Design review of a nanobody against a Trueperaceae resolvase

The target is a resolvase from Trueperaceae, and the sequence used may be a single domain of the protein. The site spans a strand-and-loop region near its N-terminus and a helix-and-loop region further along the chain. All structures here are computed, and every change in binding is a model's prediction rather than an observation.

Target sequence: MVVGIDPGRNVGVAFVQPDGRLEQALIITLDQLATLNIPLGATLVVGGGTGSESVQAVLRQRRLAFVVLDEHGTSLEASTLYFRDHPPRGLKRLIPKGLWWPPRPLDDYAAYAIALRYLAPNAGTSCG

Starting nanobody: QVQLQESGGGLVQAGGSLRLSCATSTHISDFGAVAWFRQAPGKEREFVAVLYVKVDLTDYANSVKNRFTISRDNAKNTVYLQMNSLKPEDTAVYYCAAANRFRGNYDEDEFDNWGQGTQVTVSS

Predicted complex (target, then binder):
């Protein structure tokens, strides 16, 4: 289990299986992160952007190990992953994909993108 | 398949309280989330409350915040909705729903399993 964490004003959290499958996504406060139930043996991966130091401080206070990754471009990846899981319905399907706008903040899907970057050290190597 | 059964609905006067129960056929920890929805006559089914099972967090619709509390009893495989300070606008059929994986959306499509519903009627 890999837990991606997108720092910021709100904290995105994504629980991701080793095969890249999203098990759970949520957007929480920093206070909620301080008490969030995290599975034993999970690998925590934190984005390096704004608010990362506050997230890291909470994780250190909890005595949780983590890896920090560069999060540049995760906003676009988050949008792509979101619409893969939640494709537009009805007449919105006629709008060109480049103009799709998510109906809510995607901090949780940014955390998903961070987790996927950690899981893909062999990016471009897939059985298929 | 997973079965969900609601109980505890009924007629109650405005300002009163009622507790709904949702019995599940499997252990609650097997779900990503368990939620309550409701549907008033002629309206769409709407989100009420959610329990994020794996991380033990809760969230609520603004219309019920501070009046309703979602909780669980793992030993009984039961999720509860405590409804206090009930209003006539809370009159609806209340549904229990469970998601195997919860991916952040509070709409009906996120939930894989549904109960049959229990009627709550709040008289003025």
């Amino acid at each position: 289990m890999v837990v991606g964490i997108d720092p910021g004003r709100n904290v995105g959290v994504a629980f991701v299986q080793p095969d890249g499958r999203l098990e759970q996504a949520l957007i929480i406060t920093l206070d909620q992160l301080a008490t969030l139930n995290i599975p034993l043996g999970a690998t925590l991966v934190v984005g390096g952007g704004t608010g990362s130091e506050s997230v890291q401080a909470v994780l250190r206070q909890r005595r949780l190990a983590f890896v920090v990754l560069d999060e540049h471009g995760t906003s676009l990846e988050a949008s792509t992953l979101y619409f893969r899981d939640h494709p537009p319905r009805g007449l919105k399907r006629l709008i060109p994909k480049g103009l799709w706008w998510p109906p809510r903040p995607l901090d949780d899907y940014a955390a998903y993108a961070i987790a996927l970057r950690y899981l893909a050290p062999n990016a471009g190597t897939s059985c298929g | 398949q997973v079965q969900l059964q609601e109980s505890g609905g009924g007629l109650v006067q405005a300002g009163g309280s009622l507790r709904l129960s949702c019995a599940t056929s499997t252990h609650i920890s097997d779900f990503g989330a368990v939620a309550w929805f409701r549907q008033a006559p002629g309206k769409e089914r709407e989100f009420v409350a959610v329990l994020y099972v794996k991380v033990d967090l809760t969230d609520y619709a603004n219309s019920v915040k501070n009046r309703f509390t979602i909780s669980r009893d793992n030993a009984k495989n039961t999720v509860y909705l405590q409804m206090n300070s009930l209003k006539p606008e809370d009159t609806a059929v209340y549904y229990c729903a469970a998601a195997n994986r919860f991916r952040g959306n509070y709409d009906e499509d996120e939930f894989d399993n549904w109960g049959q519903g229990t009627q709550v009627t709040v008289s003025s």

Residues are numbered sequentially along each chain, not by an antibody scheme. At the start, the binder's CDR2 rests on target Phe15, Leu26 and Leu36. CDR3 runs along target Arg21 to Ala25 and reaches Tyr82, His86, Arg89 and Arg104. Swaps always refer to the binder, and each mutant is made from, and compared with, the best design so far.

N105Y replaces a CDR3 asparagine that hydrogen-bonds to target Tyr82, His86 and Arg104 and also lies against His86. In this mutant, predicted recognition of the target is far poorer. The model finds no convincing bound arrangement, so new contacts cannot be read. A bulky ring probably cannot reproduce the bonds of a compact amide.

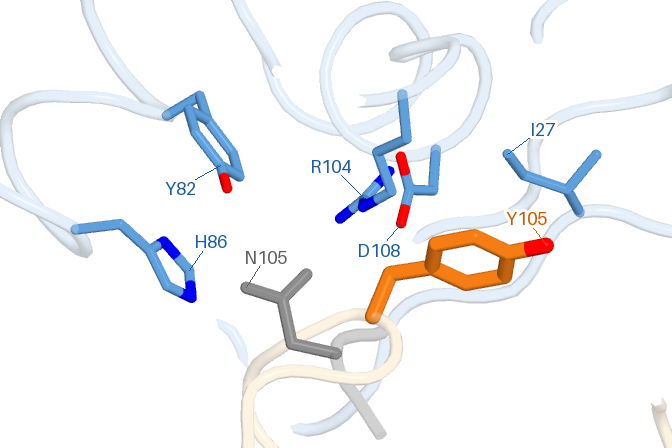
N105Y near target Tyr82, His86 and Arg104, with the old side chain in gray, the new one in orange and target residues in blue. These views use one predicted model apiece and draw its polar contacts as dashes; some don't hold up in repeat predictions, and the text doesn't count them.

E110L changes a CDR3 glutamate that hydrogen-bonds to target His86. In this model, the swap appears to leave the binder much worse at binding, with no reliable placement on the target. Leucine's side chain cannot hydrogen-bond, which suggests that the link to His86 matters.

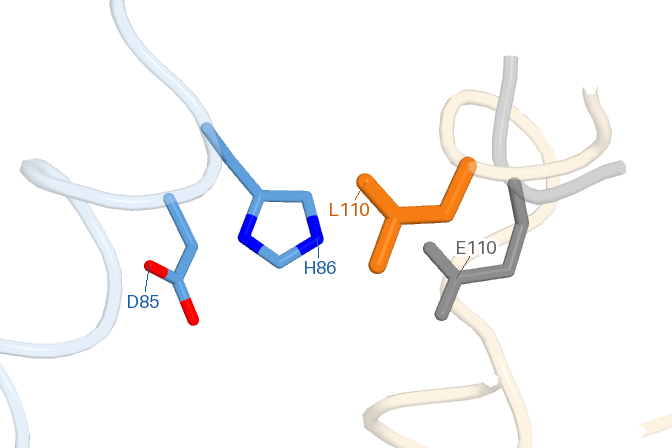
E110L beside target Asp85 and His86.

N105L returns to the asparagine that bonds to target Tyr82, His86 and Arg104, with a replacement of similar size. For this mutant, computed affinity declines sharply, and the complex is uncertain. Since leucine and tyrosine both fare badly, the likely requirement is the amide's hydrogen-bonding pattern and not size alone.

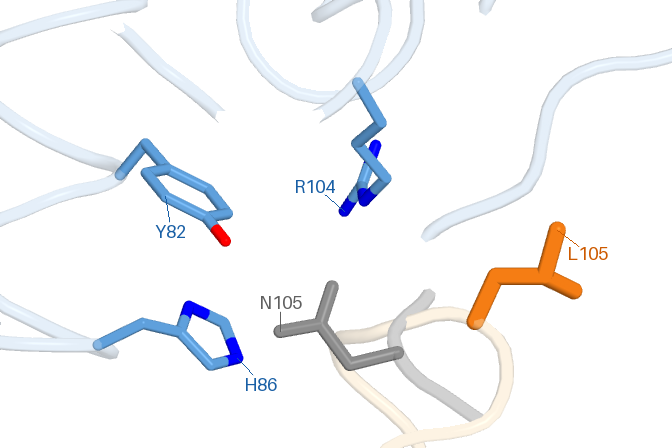
N105L laid onto the earlier design's pose, with target Tyr82, His86 and Arg104.

Y52H/G104L alters a CDR2 tyrosine resting on target Leu26 and a CDR3 glycine that only grazes target Ala25, Arg104 and Asp108. With both swaps, binding drops steeply, per the model. No dependable pose emerges. Leucine may crowd a spot that suits glycine, but this mutant cannot separate the two effects.

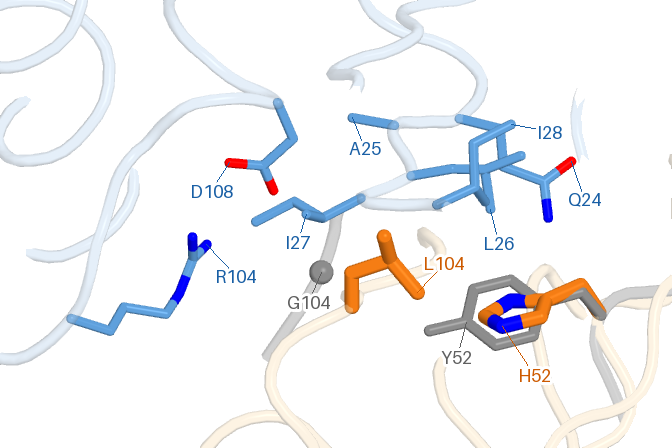
Y52H/G104L with target Gln24 to Ile28, Arg104 and Asp108.

G32Y/R103L changes a CDR1 glycine that just brushes target Gln24, and a CDR3 arginine that lies against target Leu22 and makes a backbone hydrogen bond to target Arg104. Predicted recognition is far better, and this becomes the best design so far. Binder Tyr32 now covers target Glu23 and Gln24. Binder Leu103 keeps the arginine's contacts and adds target Asp85, while binder Gly104 gains a backbone bond to target Arg104. The ring plausibly fills empty space, and leucine may suit a nonpolar neighbor while removing charge near the target's arginines. Neither swap can be credited alone.

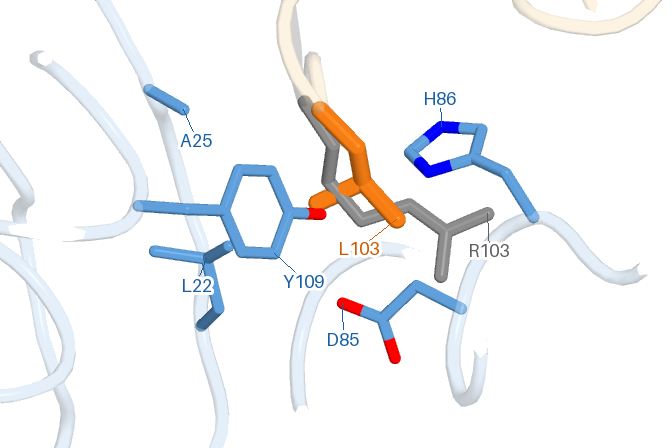
R103L among target Leu22, Ala25, Asp85, His86 and Tyr109.

N100K replaces a CDR3 asparagine with no persistent target contact. In the model, the binder appears no better or worse at binding, and the swap is not kept. The lysine only skims target Glu23, probably too loosely for the opposite charges to help.

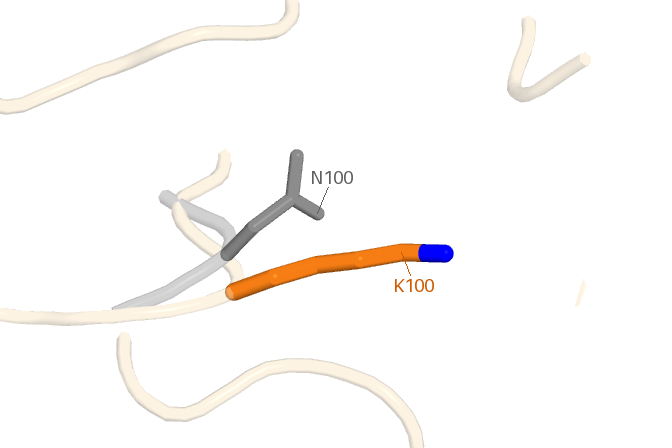
N100K, with no target residue close enough to draw.

D109Q changes the CDR3 aspartate that forms a salt bridge with target Arg89. Predicted affinity declines heavily, and the model cannot dock the mutant with confidence. Glutamine is polar but neutral and longer, so the loss of the charge pair is a likely cause.

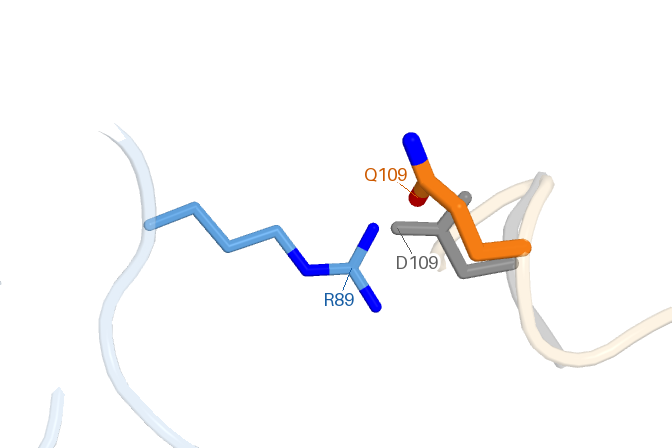
D109Q laid onto the earlier design's pose, with target Arg89.

I28L alters a CDR1 isoleucine that has no lasting contact with the target. Binding rises, per the model, and the mutant becomes the best design so far. The leucine makes no lasting contact either, so the interface does not explain the gain. An effect on the shape of CDR1 is possible.

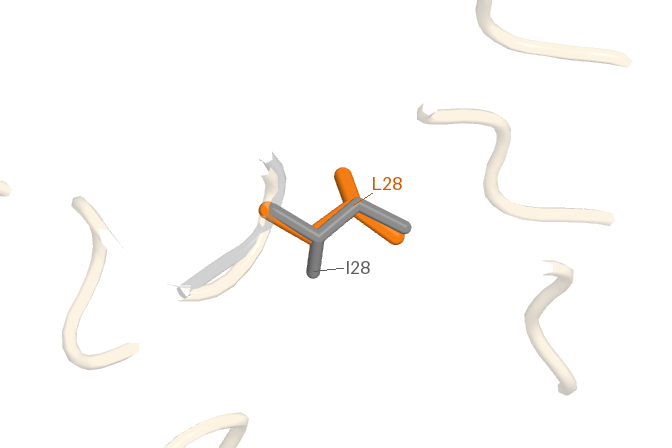
I28L, with no target residue near enough to show.

Y32G/D109L replaces the tyrosine that lies against target Glu23 and Gln24, here also hydrogen-bonding to Glu23, along with the aspartate paired with target Arg89. Modelled recognition is far poorer. The glycine retains only a faint touch on Gln24, and the leucine hardly reaches Arg89. Backbone bonds from binder Lys54 to target Asn37 and from binder Phe102 to target Glu23 also disappear. Given D109Q, losing the salt bridge could suffice, so the cost of removing the ring is unresolved.

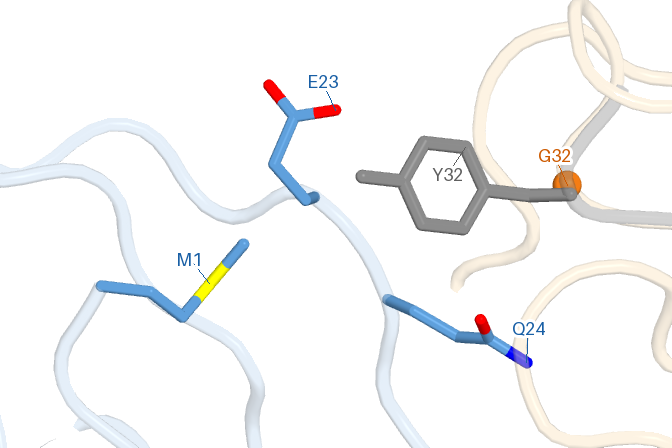
Y32G beside target Met1, Glu23 and Gln24.

Y52H, now alone, changes the CDR2 tyrosine that rests on target Leu26. In this model it appears to leave the binder better at binding, and it joins the best design so far. Histidine rests on the same leucine, so the contacts offer no clear reason, though a smaller ring may fit more easily. The result points to G104L as the likely problem in the earlier pair, although the background has since changed.

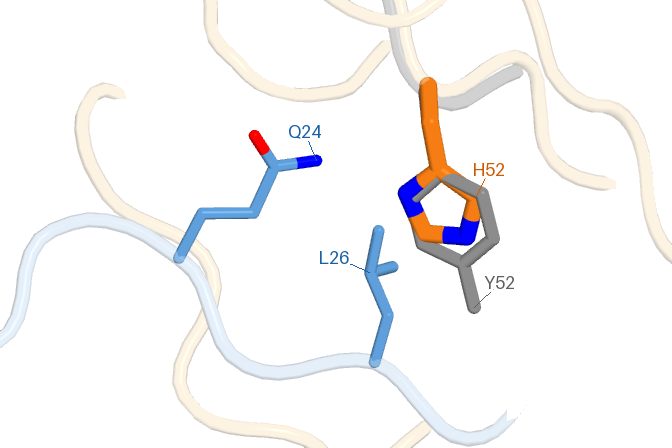
Y52H with target Gln24 and Leu26.

L57Q replaces a CDR2 leucine that sits against target Gln32 and Leu36. Computed affinity declines, and leucine stays. The glutamine keeps both contacts and hydrogen-bonds to target Gln32, including its backbone, while binder Val55 gains a backbone bond to target Asn37. These bonds may not repay the cost of taking an amide out of water and placing it against a leucine.

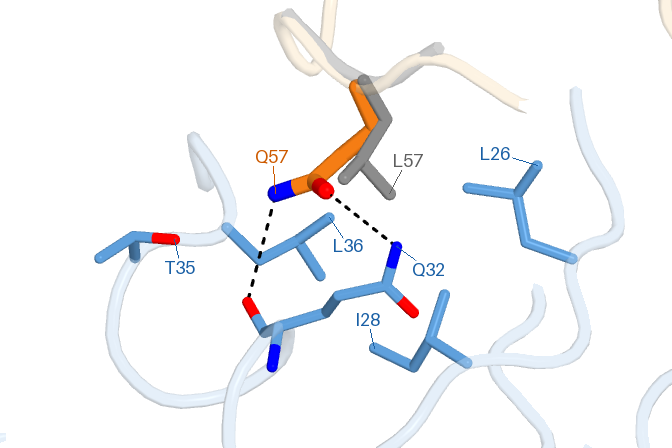
L57Q near target Leu26, Gln32 and Leu36.

G104R changes the CDR3 glycine whose backbone bonds to target Arg104. Binding drops sharply, per the model, and no trustworthy complex forms. Charge repulsion from that arginine may contribute, but neutral leucine also appeared in a poor mutant. Limited room, or a need for glycine's flexible backbone, would fit both results.

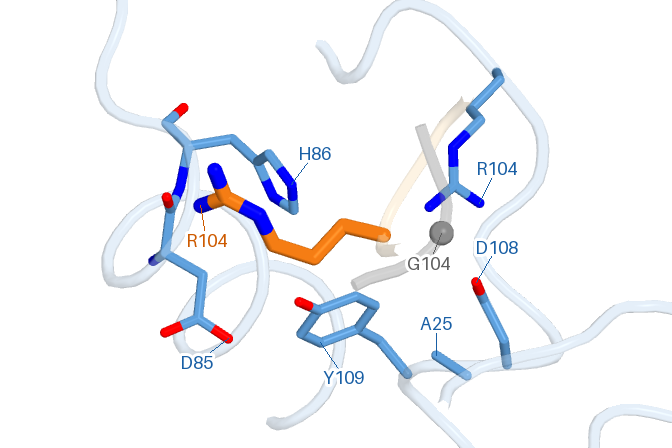
G104R laid onto the earlier design's pose, with target Ala25, His86, Arg104 and Asp108.

Y32W enlarges the CDR1 ring that covers target Glu23 and Gln24. Predicted recognition is essentially unchanged, so tyrosine is retained. Tryptophan keeps both contacts, hydrogen-bonds to Glu23 and extends to target Met1 and Phe15. Binder His52 and Val55 gain hydrogen bonds to target Gln24 and Asn37, respectively. However, Val55 loses its contact with Gln24, and binder Phe102 trades target Leu26 for Gln24. The gains and losses may simply cancel.

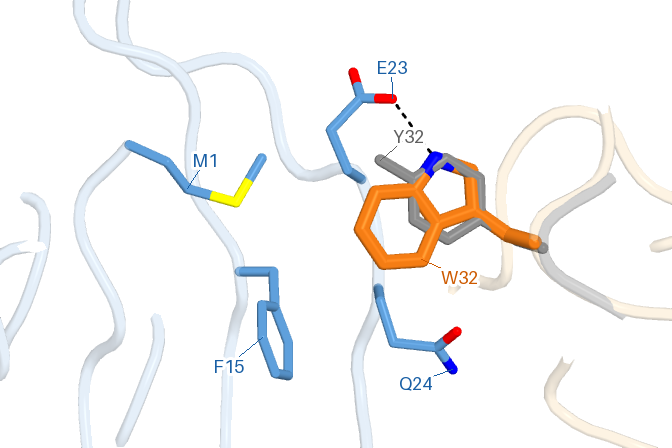
Y32W with target Met1, Phe15, Glu23 and Gln24.

E110P replaces the glutamate that hydrogen-bonds to target His86. In this model, the binder appears much worse at binding and has no credible position on the target. Proline may distort the loop, but it shares with leucine the loss of the carboxylate, which is the simpler explanation for both.

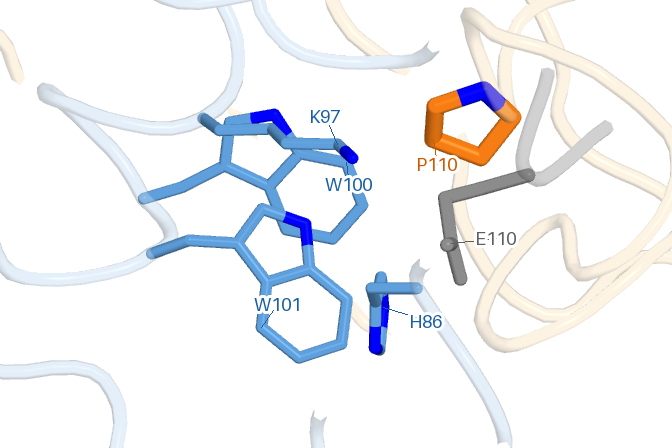
E110P near target His86, Lys97, Trp100 and Trp101.

F102N changes a CDR3 phenylalanine that lies on target Leu26 and pairs, backbone to backbone, with target Glu23 and Ala25. Predicted affinity declines steeply. The binder shifts, leaving the asparagine against target Gln24 and bonded to the backbone of Ala25. Binder Tyr32 loses target Gln24, and binder Arg101 moves off target Arg21, relieving a like-charge approach without rescuing the design. The ring probably holds the backbone pairing in register.

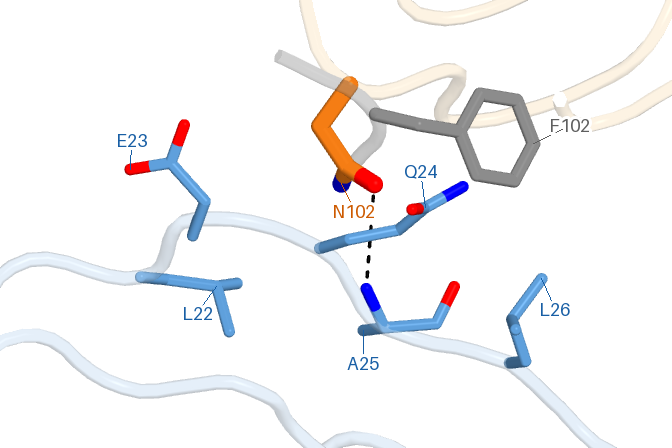
F102N along target Leu22 to Leu26.

The best design overall carries I28L/G32Y/Y52H/R103L. It is predicted to bind far better than the starting nanobody, and its interface is modelled with confidence.

Final nanobody: QVQLQESGGGLVQAGGSLRLSCATSTHLSDFYAVAWFRQAPGKEREFVAVLHVKVDLTDYANSVKNRFTISRDNAKNTVYLQMNSLKPEDTAVYYCAAANRFLGNYDEDEFDNWGQGTQVTVSS

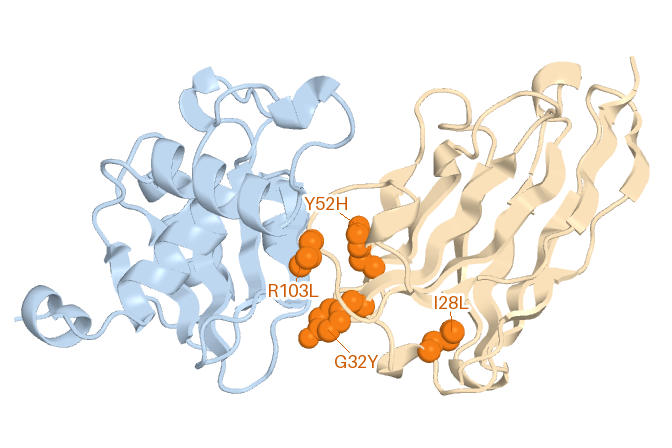
The final complex, with the target in pale blue, the binder in pale orange and side chains that differ from the start as orange spheres.

For this target, the predictions favor a CDR3 with specific polar anchors: binder Asn105 for target Tyr82, His86 and Arg104, binder Asp109 for target Arg89, and binder Glu110 for target His86. They also favor glycine at binder position 104, and phenylalanine at 102 to support the backbone pairing with target Glu23 and Ala25.

Around that core, the model prefers an aromatic ring at binder position 32 over target Glu23 and Gln24, together with leucine at 103 against target Leu22. Tryptophan at 32 does no better than tyrosine. Histidine at 52 suits target Leu26, leucine at 57 suits target Leu36, and leucine at 28 helps for reasons that remain unclear. The predictions argue against neutralizing either acidic anchor, replacing the amide at 105, adding bulk at 104, or trading nonpolar packing at 57 or 102 for polar side chains, even when these form new hydrogen bonds.